# Substitutions in a minibinder against a ubiquitin-like domain

The target was a ubiquitin-like domain-containing protein from Mesangiospermae.

Target sequence: MRKRLMQAMYIRVKRNKTTYFIQCDPTETTLSIKQKLHSLVDQPPGNQQLILLATTEVVLDDSKTLADQKVENDAVVALTLRKGFVLL

Starting minibinder: SEAAEAKRLRKELKRVAKRLNAVAQELDEEDSQYSPVSPEMVSPSVLTQVLEDVTRELARLEAKRAARNQ

Predicted complex (target, then binder):
Amino acid sequence: MRKRLMQAMYIRVKRNKTTYFIQCDPTETTLSIKQKLHSLVDQPPGNQQLILLATTEVVLDDSKTLADQKVENDAVVALTLRKGFVLL
Amino acid sequence: SEAAEAKRLRKELKRVAKRLNAVAQELDEEDSQYSPVSPEMVSPSVLTQVLEDVTRELARLEAKRAARNQ
């Protein structure tokens, strides 16, 4: 195995005023992204909704890969939280 | 080493992001806030790309601040 086999990319997850840069891989699922966000936003994946902000807004499916949903490097993804689980 | 390079890049990214957030707050730029760099961001190529993006945005905000202060 050589170093060039790694397909690292990143996305910009936006919540309110904050941008989180998340390193990821095109073959990883939306659920995997939510699991990375768990420690950053202190909310479990079940409370998270990720919306790809492309030419249209697409709600990302937990079971699909980023590649399947055409999420590309440097993509902007909105994060929203379920009503009733967030008290600021 | 790759690990040492990633550690250096993460430190620099934290420094630049902190400075960017301070300037953004001074200018009331709500969409320019960046979180601290997470430890799972370990690829030097990804870190380099993110650092370039954040540095470019910092330069934009600093120019905006300088124009405002004239």

Nothing here was measured: every structure and outcome is a computed prediction.

## The binder's central strand, following loop and second helix

Round 1 made the binder substitution M41->F, which was predicted to be harmful. This loop methionine had rested against the target's F21 and Q23, and with phenylalanine the binder could not be placed reliably. A rigid ring may have fitted poorly where a flexible chain could adapt.

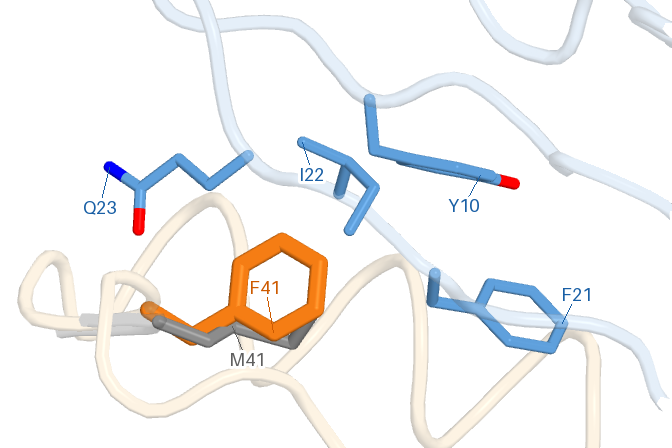
M41->F is shown with the old side chain in gray, the new one in orange and target residues Y10, F21, I22 and Q23 in blue. Only one of the repeated predictions is pictured each time, with dashes for its possible hydrogen bonds; only those that persist from model to model count as bonds in the text.

Round 2 combined Q33->S, S35->Q, S38->L and S43->T, and was inferior by the score. In the parent sequence, strand residues Q33 and S35 paired backbone to backbone with the target around K17 and T19, S43 hydrogen-bonded to target Q23, and S38 had no lasting partner. The variant's placement was uncertain, and no single substitution could be blamed.

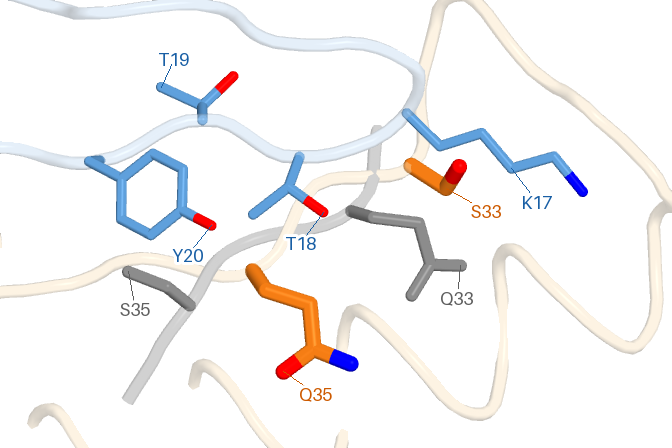
S35->Q and Q33->S are overlaid on the parent's pose beside target K17, T18, T19 and Y20.

In round 3, V46->W was predicted to be very harmful. The valine, in the binder's second helix, had nestled among target A8, M9, Y10 and Q23. Tryptophan gave no dependable binding arrangement, probably because it was too large for that space.

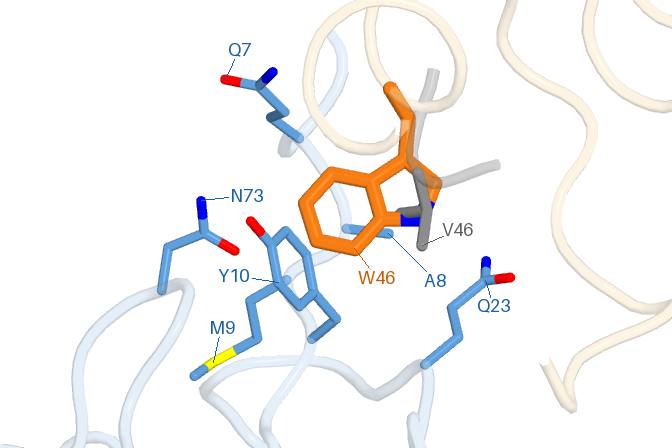
V46->W is shown among target Q7, A8, M9, Y10, Q23 and N73.

Round 4 introduced E40->R, V42->I, V50->L and D53->N, a set that scored as inferior. Binder V50 had lain against target Y10 and F21, while D53 hydrogen-bonded to Y10 and formed a salt bridge with target R12. Added bulk or altered charge could have mattered, but the new complex was too uncertain to tell.

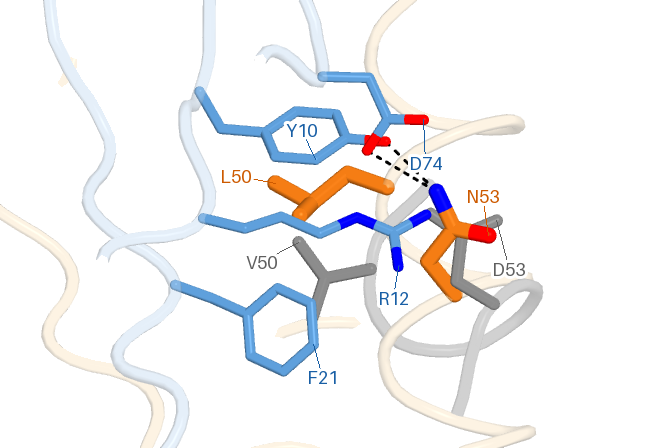
D53->N and V50->L appear with target Y10, R12, F21 and D74.

V54->K, in round 5, was predicted to be harmful. Valine had touched the ring of target F21, a nonpolar surface likely to be a poor partner for a charged group. No reliable pose emerged, and the starting design remained the parent sequence.

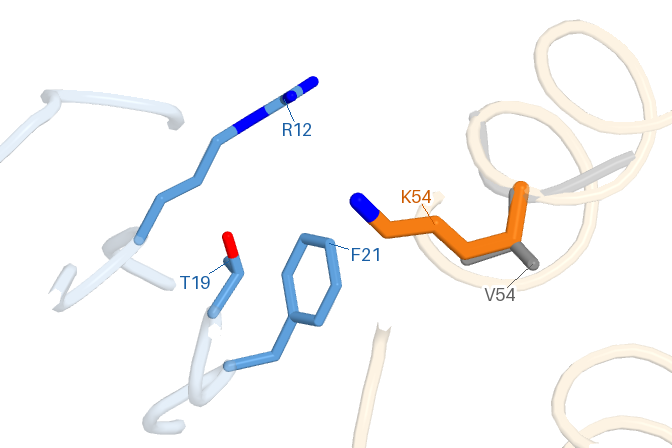
V54->K is overlaid on the parent's pose near target R12, T19 and F21.

## The binder's first helix

Round 6 tried R19->K, which was far superior by the score and entered the parent sequence. Neither arginine nor lysine made steady contact with the target, and both are positive, so local contacts did not explain the gain. Elsewhere, binder Q33 gained a hydrogen bond to target T18, S35 paired with the backbone of target F21, and P36 settled against F21 as V54 lost touch with it. Fuller strand pairing may have been the benefit, although its link to the lysine was unclear.

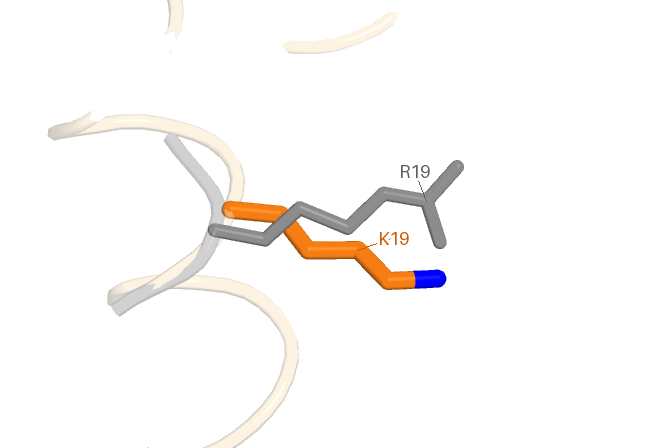
R19->K is shown with no target residue near enough to draw.

## The strand and its flanking loops

Round 7 made Y34->F, and the prediction was that it was very harmful. Both rings lay against target T19 and F21. Nearby, however, binder D31 lost its salt bridge to target K14, S32 its backbone pairing with K17, and Q33 its hydrogen bond to T18, while binder E30 came to rest on K17. The tyrosine hydroxyl may have helped position this stretch indirectly.

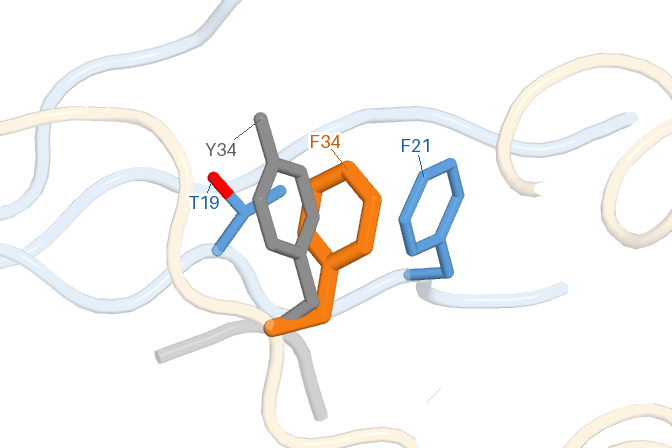
Y34->F is shown beside target T19 and F21.

In round 8, S35->V was far inferior by the score. Valine kept the backbone bonds to target T19 and F21 and the contact with Y20, but hydrogen bonds from binder Q33 to target T18 and from binder E40 to the backbone of target Q23 disappeared. Valine usually suits strands, so the missing hydroxyl or the extra bulk was a likelier cause.

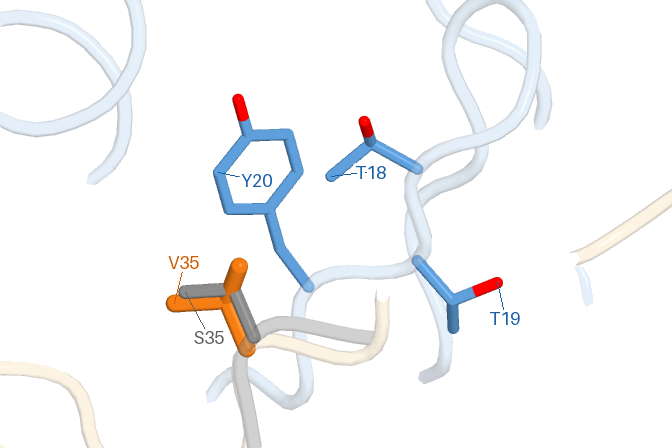
S35->V appears with target T18, T19 and Y20.

Round 9 brought together Y34->F, S35->I, P36->V and M41->N, and was predicted to be very harmful. All four original residues had contacted target F21, and the variant could not be placed with confidence. Y34->F had already been costly alone, but the other substitutions' shares were unknown.

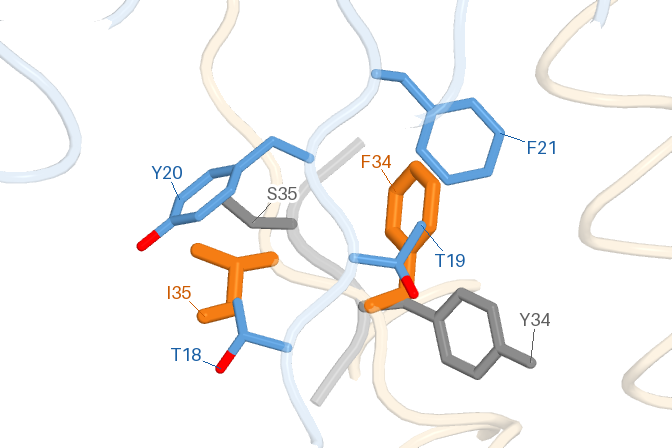
S35->I and Y34->F are overlaid on the parent's pose beside target T18, T19, Y20 and F21.

E30->V, D31->E, S35->N and E40->R made up round 10, which scored as far inferior. Binder D31 had formed a salt bridge with target K14, and E40 had hydrogen-bonded to the backbone of target Q23 while lying against target K36. Arginine might have been repelled by that lysine, but with four substitutions and no trustworthy pose this remained a guess.

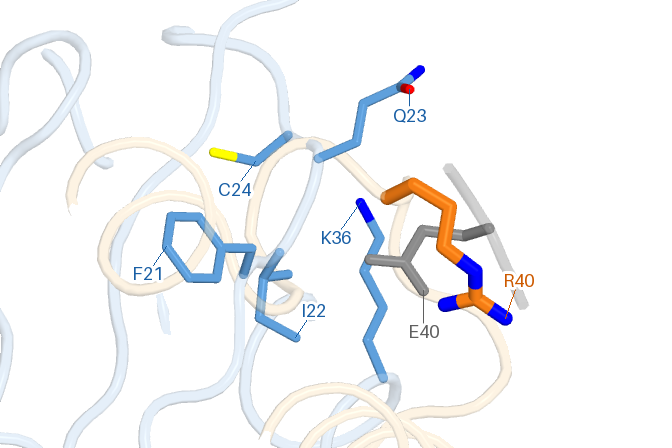
E40->R is overlaid on the parent's pose near target F21, I22, Q23, C24 and K36.

## Around the target's Q23

Round 11 tested V42->N, which was predicted to be very harmful. Asparagine kept this loop position's backbone hydrogen bond to target Q23 and added another through its side chain, and binder V54 regained target F21. Yet binder D31, S32 and Q33 lost the same bonds as in round 7. The local gain apparently did not offset losses at the strand's other end.

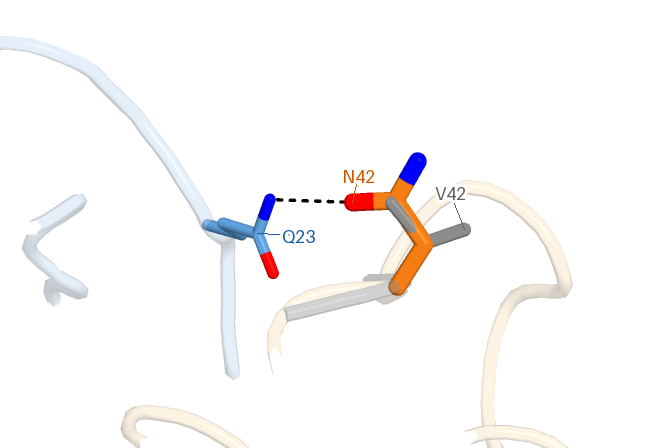
V42->N is shown next to target Q23.

With V46->N, round 12 was far inferior by the score. Asparagine is close to valine in size, but left no reliable pose where valine had fitted against target A8, M9, Y10 and Q23. Together with round 3, this suggested that the site needed a side chain both compact and nonpolar.

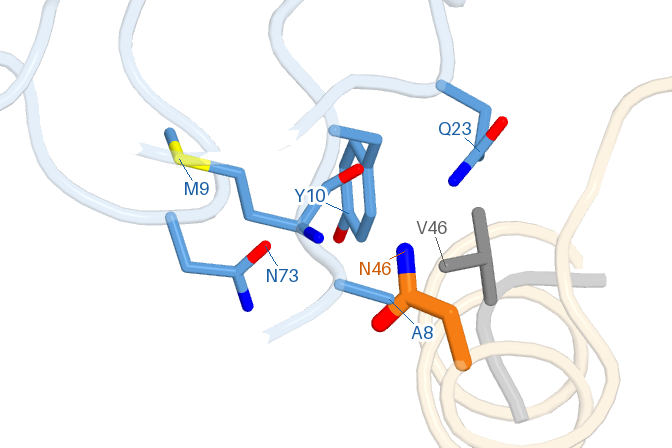
V46->N appears among target A8, M9, Y10, Q23 and N73.

Round 13 tested V42->W, which was predicted to be helpful and was carried forward. In place of valine's backbone bond to target Q23, tryptophan lay against both F21 and Q23. Binder V37 also came against target Y20 and F21 and paired with the F21 backbone, while binder P36 and S38 lost contacts with F21 and E40 lost its bond to Q23. The broad ring and longer backbone pairing plausibly outweighed those losses.

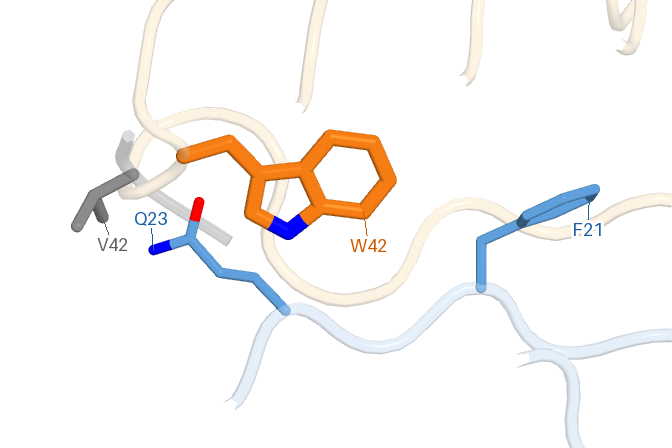
V42->W is shown next to target F21 and Q23.

## The paired strands and the target's R12 and D74

In round 14, S35->T was predicted to be harmless, with no real gain, so serine stayed. Threonine kept the backbone bonds to target T19 and F21 and the contact with Y20. It is shaped much like valine but carries a hydroxyl, which pointed to that group as the thing missing in round 8, although the parent sequence had since changed.

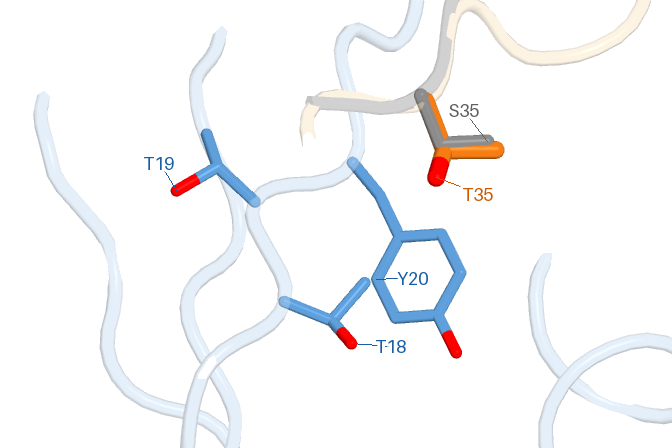
S35->T appears with target T18, T19 and Y20.

Round 15 combined E30->D, Q33->H, D53->R and V54->L; the result was superior by the score and became the parent sequence. Binder D53 had bonded to target Y10 and R12 but sat near the negative D74. Arginine reversed the compromise, forming a salt bridge with D74 and lying against F21 and the like-charged R12. Binder H33 kept the strand pairing and hydrogen-bonded to target T18. L54 touched target F21, as valine had in this parent, and D30 still only grazed target N16 and K17. Binder Y34 lost contact with target T19. The credit belonged to the set as a whole.

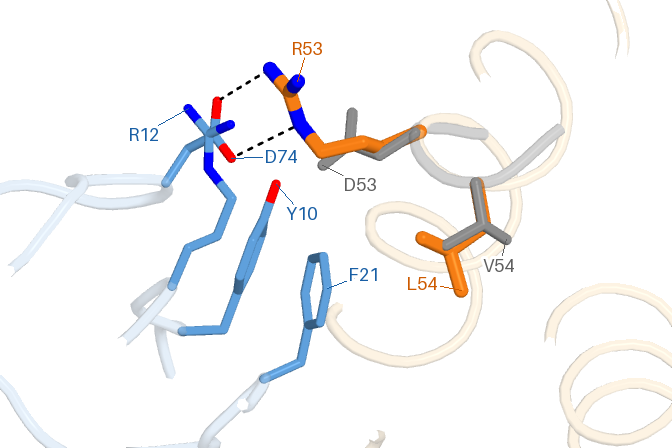
D53->R and V54->L are shown with target Y10, R12, F21 and D74.

Round 16, with D28->E, S32->A, H33->R and R53->E, came out about level by the score and was not kept. Binder position 28 lost its salt bridge to target K17, while A32 added packing there. R33 retained the backbone pairing but lost the hydrogen bond to target T18, and E53 formed a salt bridge with target R12 instead of D74. Either charge seemed workable at position 53, though gains and losses may have cancelled.

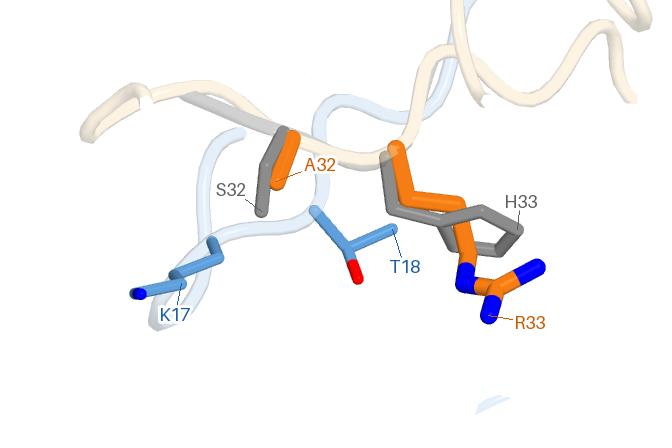
H33->R and S32->A appear beside target K17 and T18.

S35->G, in round 17, was predicted to be very harmful. Glycine kept the backbone bond to target T19 but lost the one to F21 and the contact with Y20. Binder H33 also lost its bond to target T18 and R53 its packing against target R12, though Y34 regained T19. Glycine's flexibility and lack of a side chain probably loosened the strand.

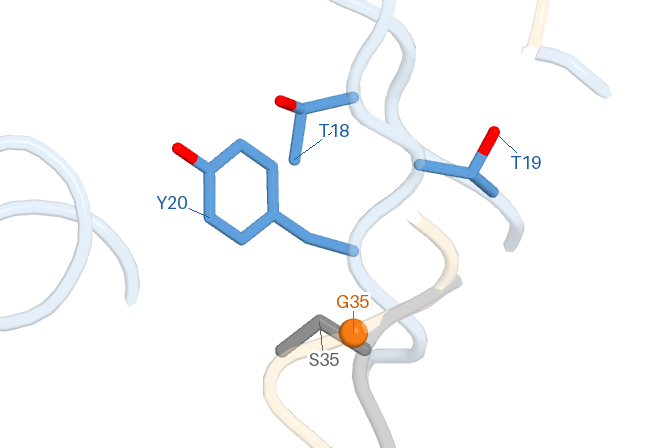
S35->G is shown with target T18, T19 and Y20.

## The whole interface

The best design came from round 15 and was far superior to the start by the score. It carried R19->K, E30->D, Q33->H, V42->W, D53->R and V54->L.

Final sequence: SEAAEAKRLRKELKRVAKKLNAVAQELDEDDSHYSPVSPEMWSPSVLTQVLERLTRELARLEAKRAARNQ

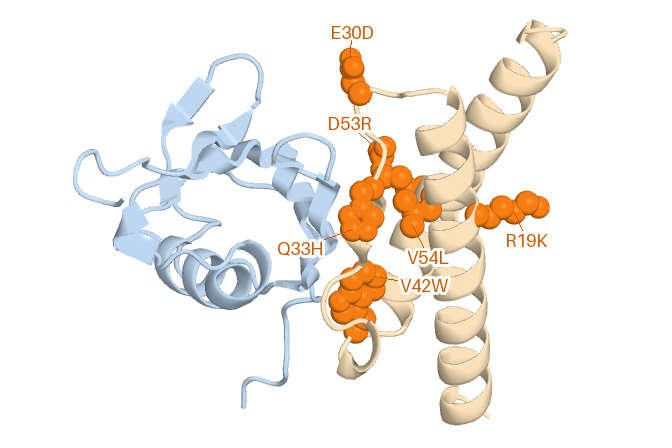
The final complex is shown with the target in pale blue, the binder in pale orange and side chains that differ from the start as orange spheres.

The predictions favored a binder whose residues 32 to 37 paired with the target's backbone from K17 to F21, with tyrosine at 34 and a small hydroxyl-bearing residue, serine or threonine, at 35. In the best design, acidic binder residues 28 and 31 met target K17 and K14. Lysine was preferred to arginine at binder position 19, for reasons the contacts left open.

The predictions also favored nonpolar cover over target Y10 and F21: compact valine at binder position 46, tryptophan at 42, and aliphatic side chains at 37, 50 and 54. Methionine was preferred to phenylalanine at 41, and a charged residue at 53 could pair with either target R12 or D74. The binder substitutions to avoid, by these predictions, were phenylalanine at 34, valine or glycine at 35, asparagine at 42, a bulky or polar residue at 46, and lysine at 54.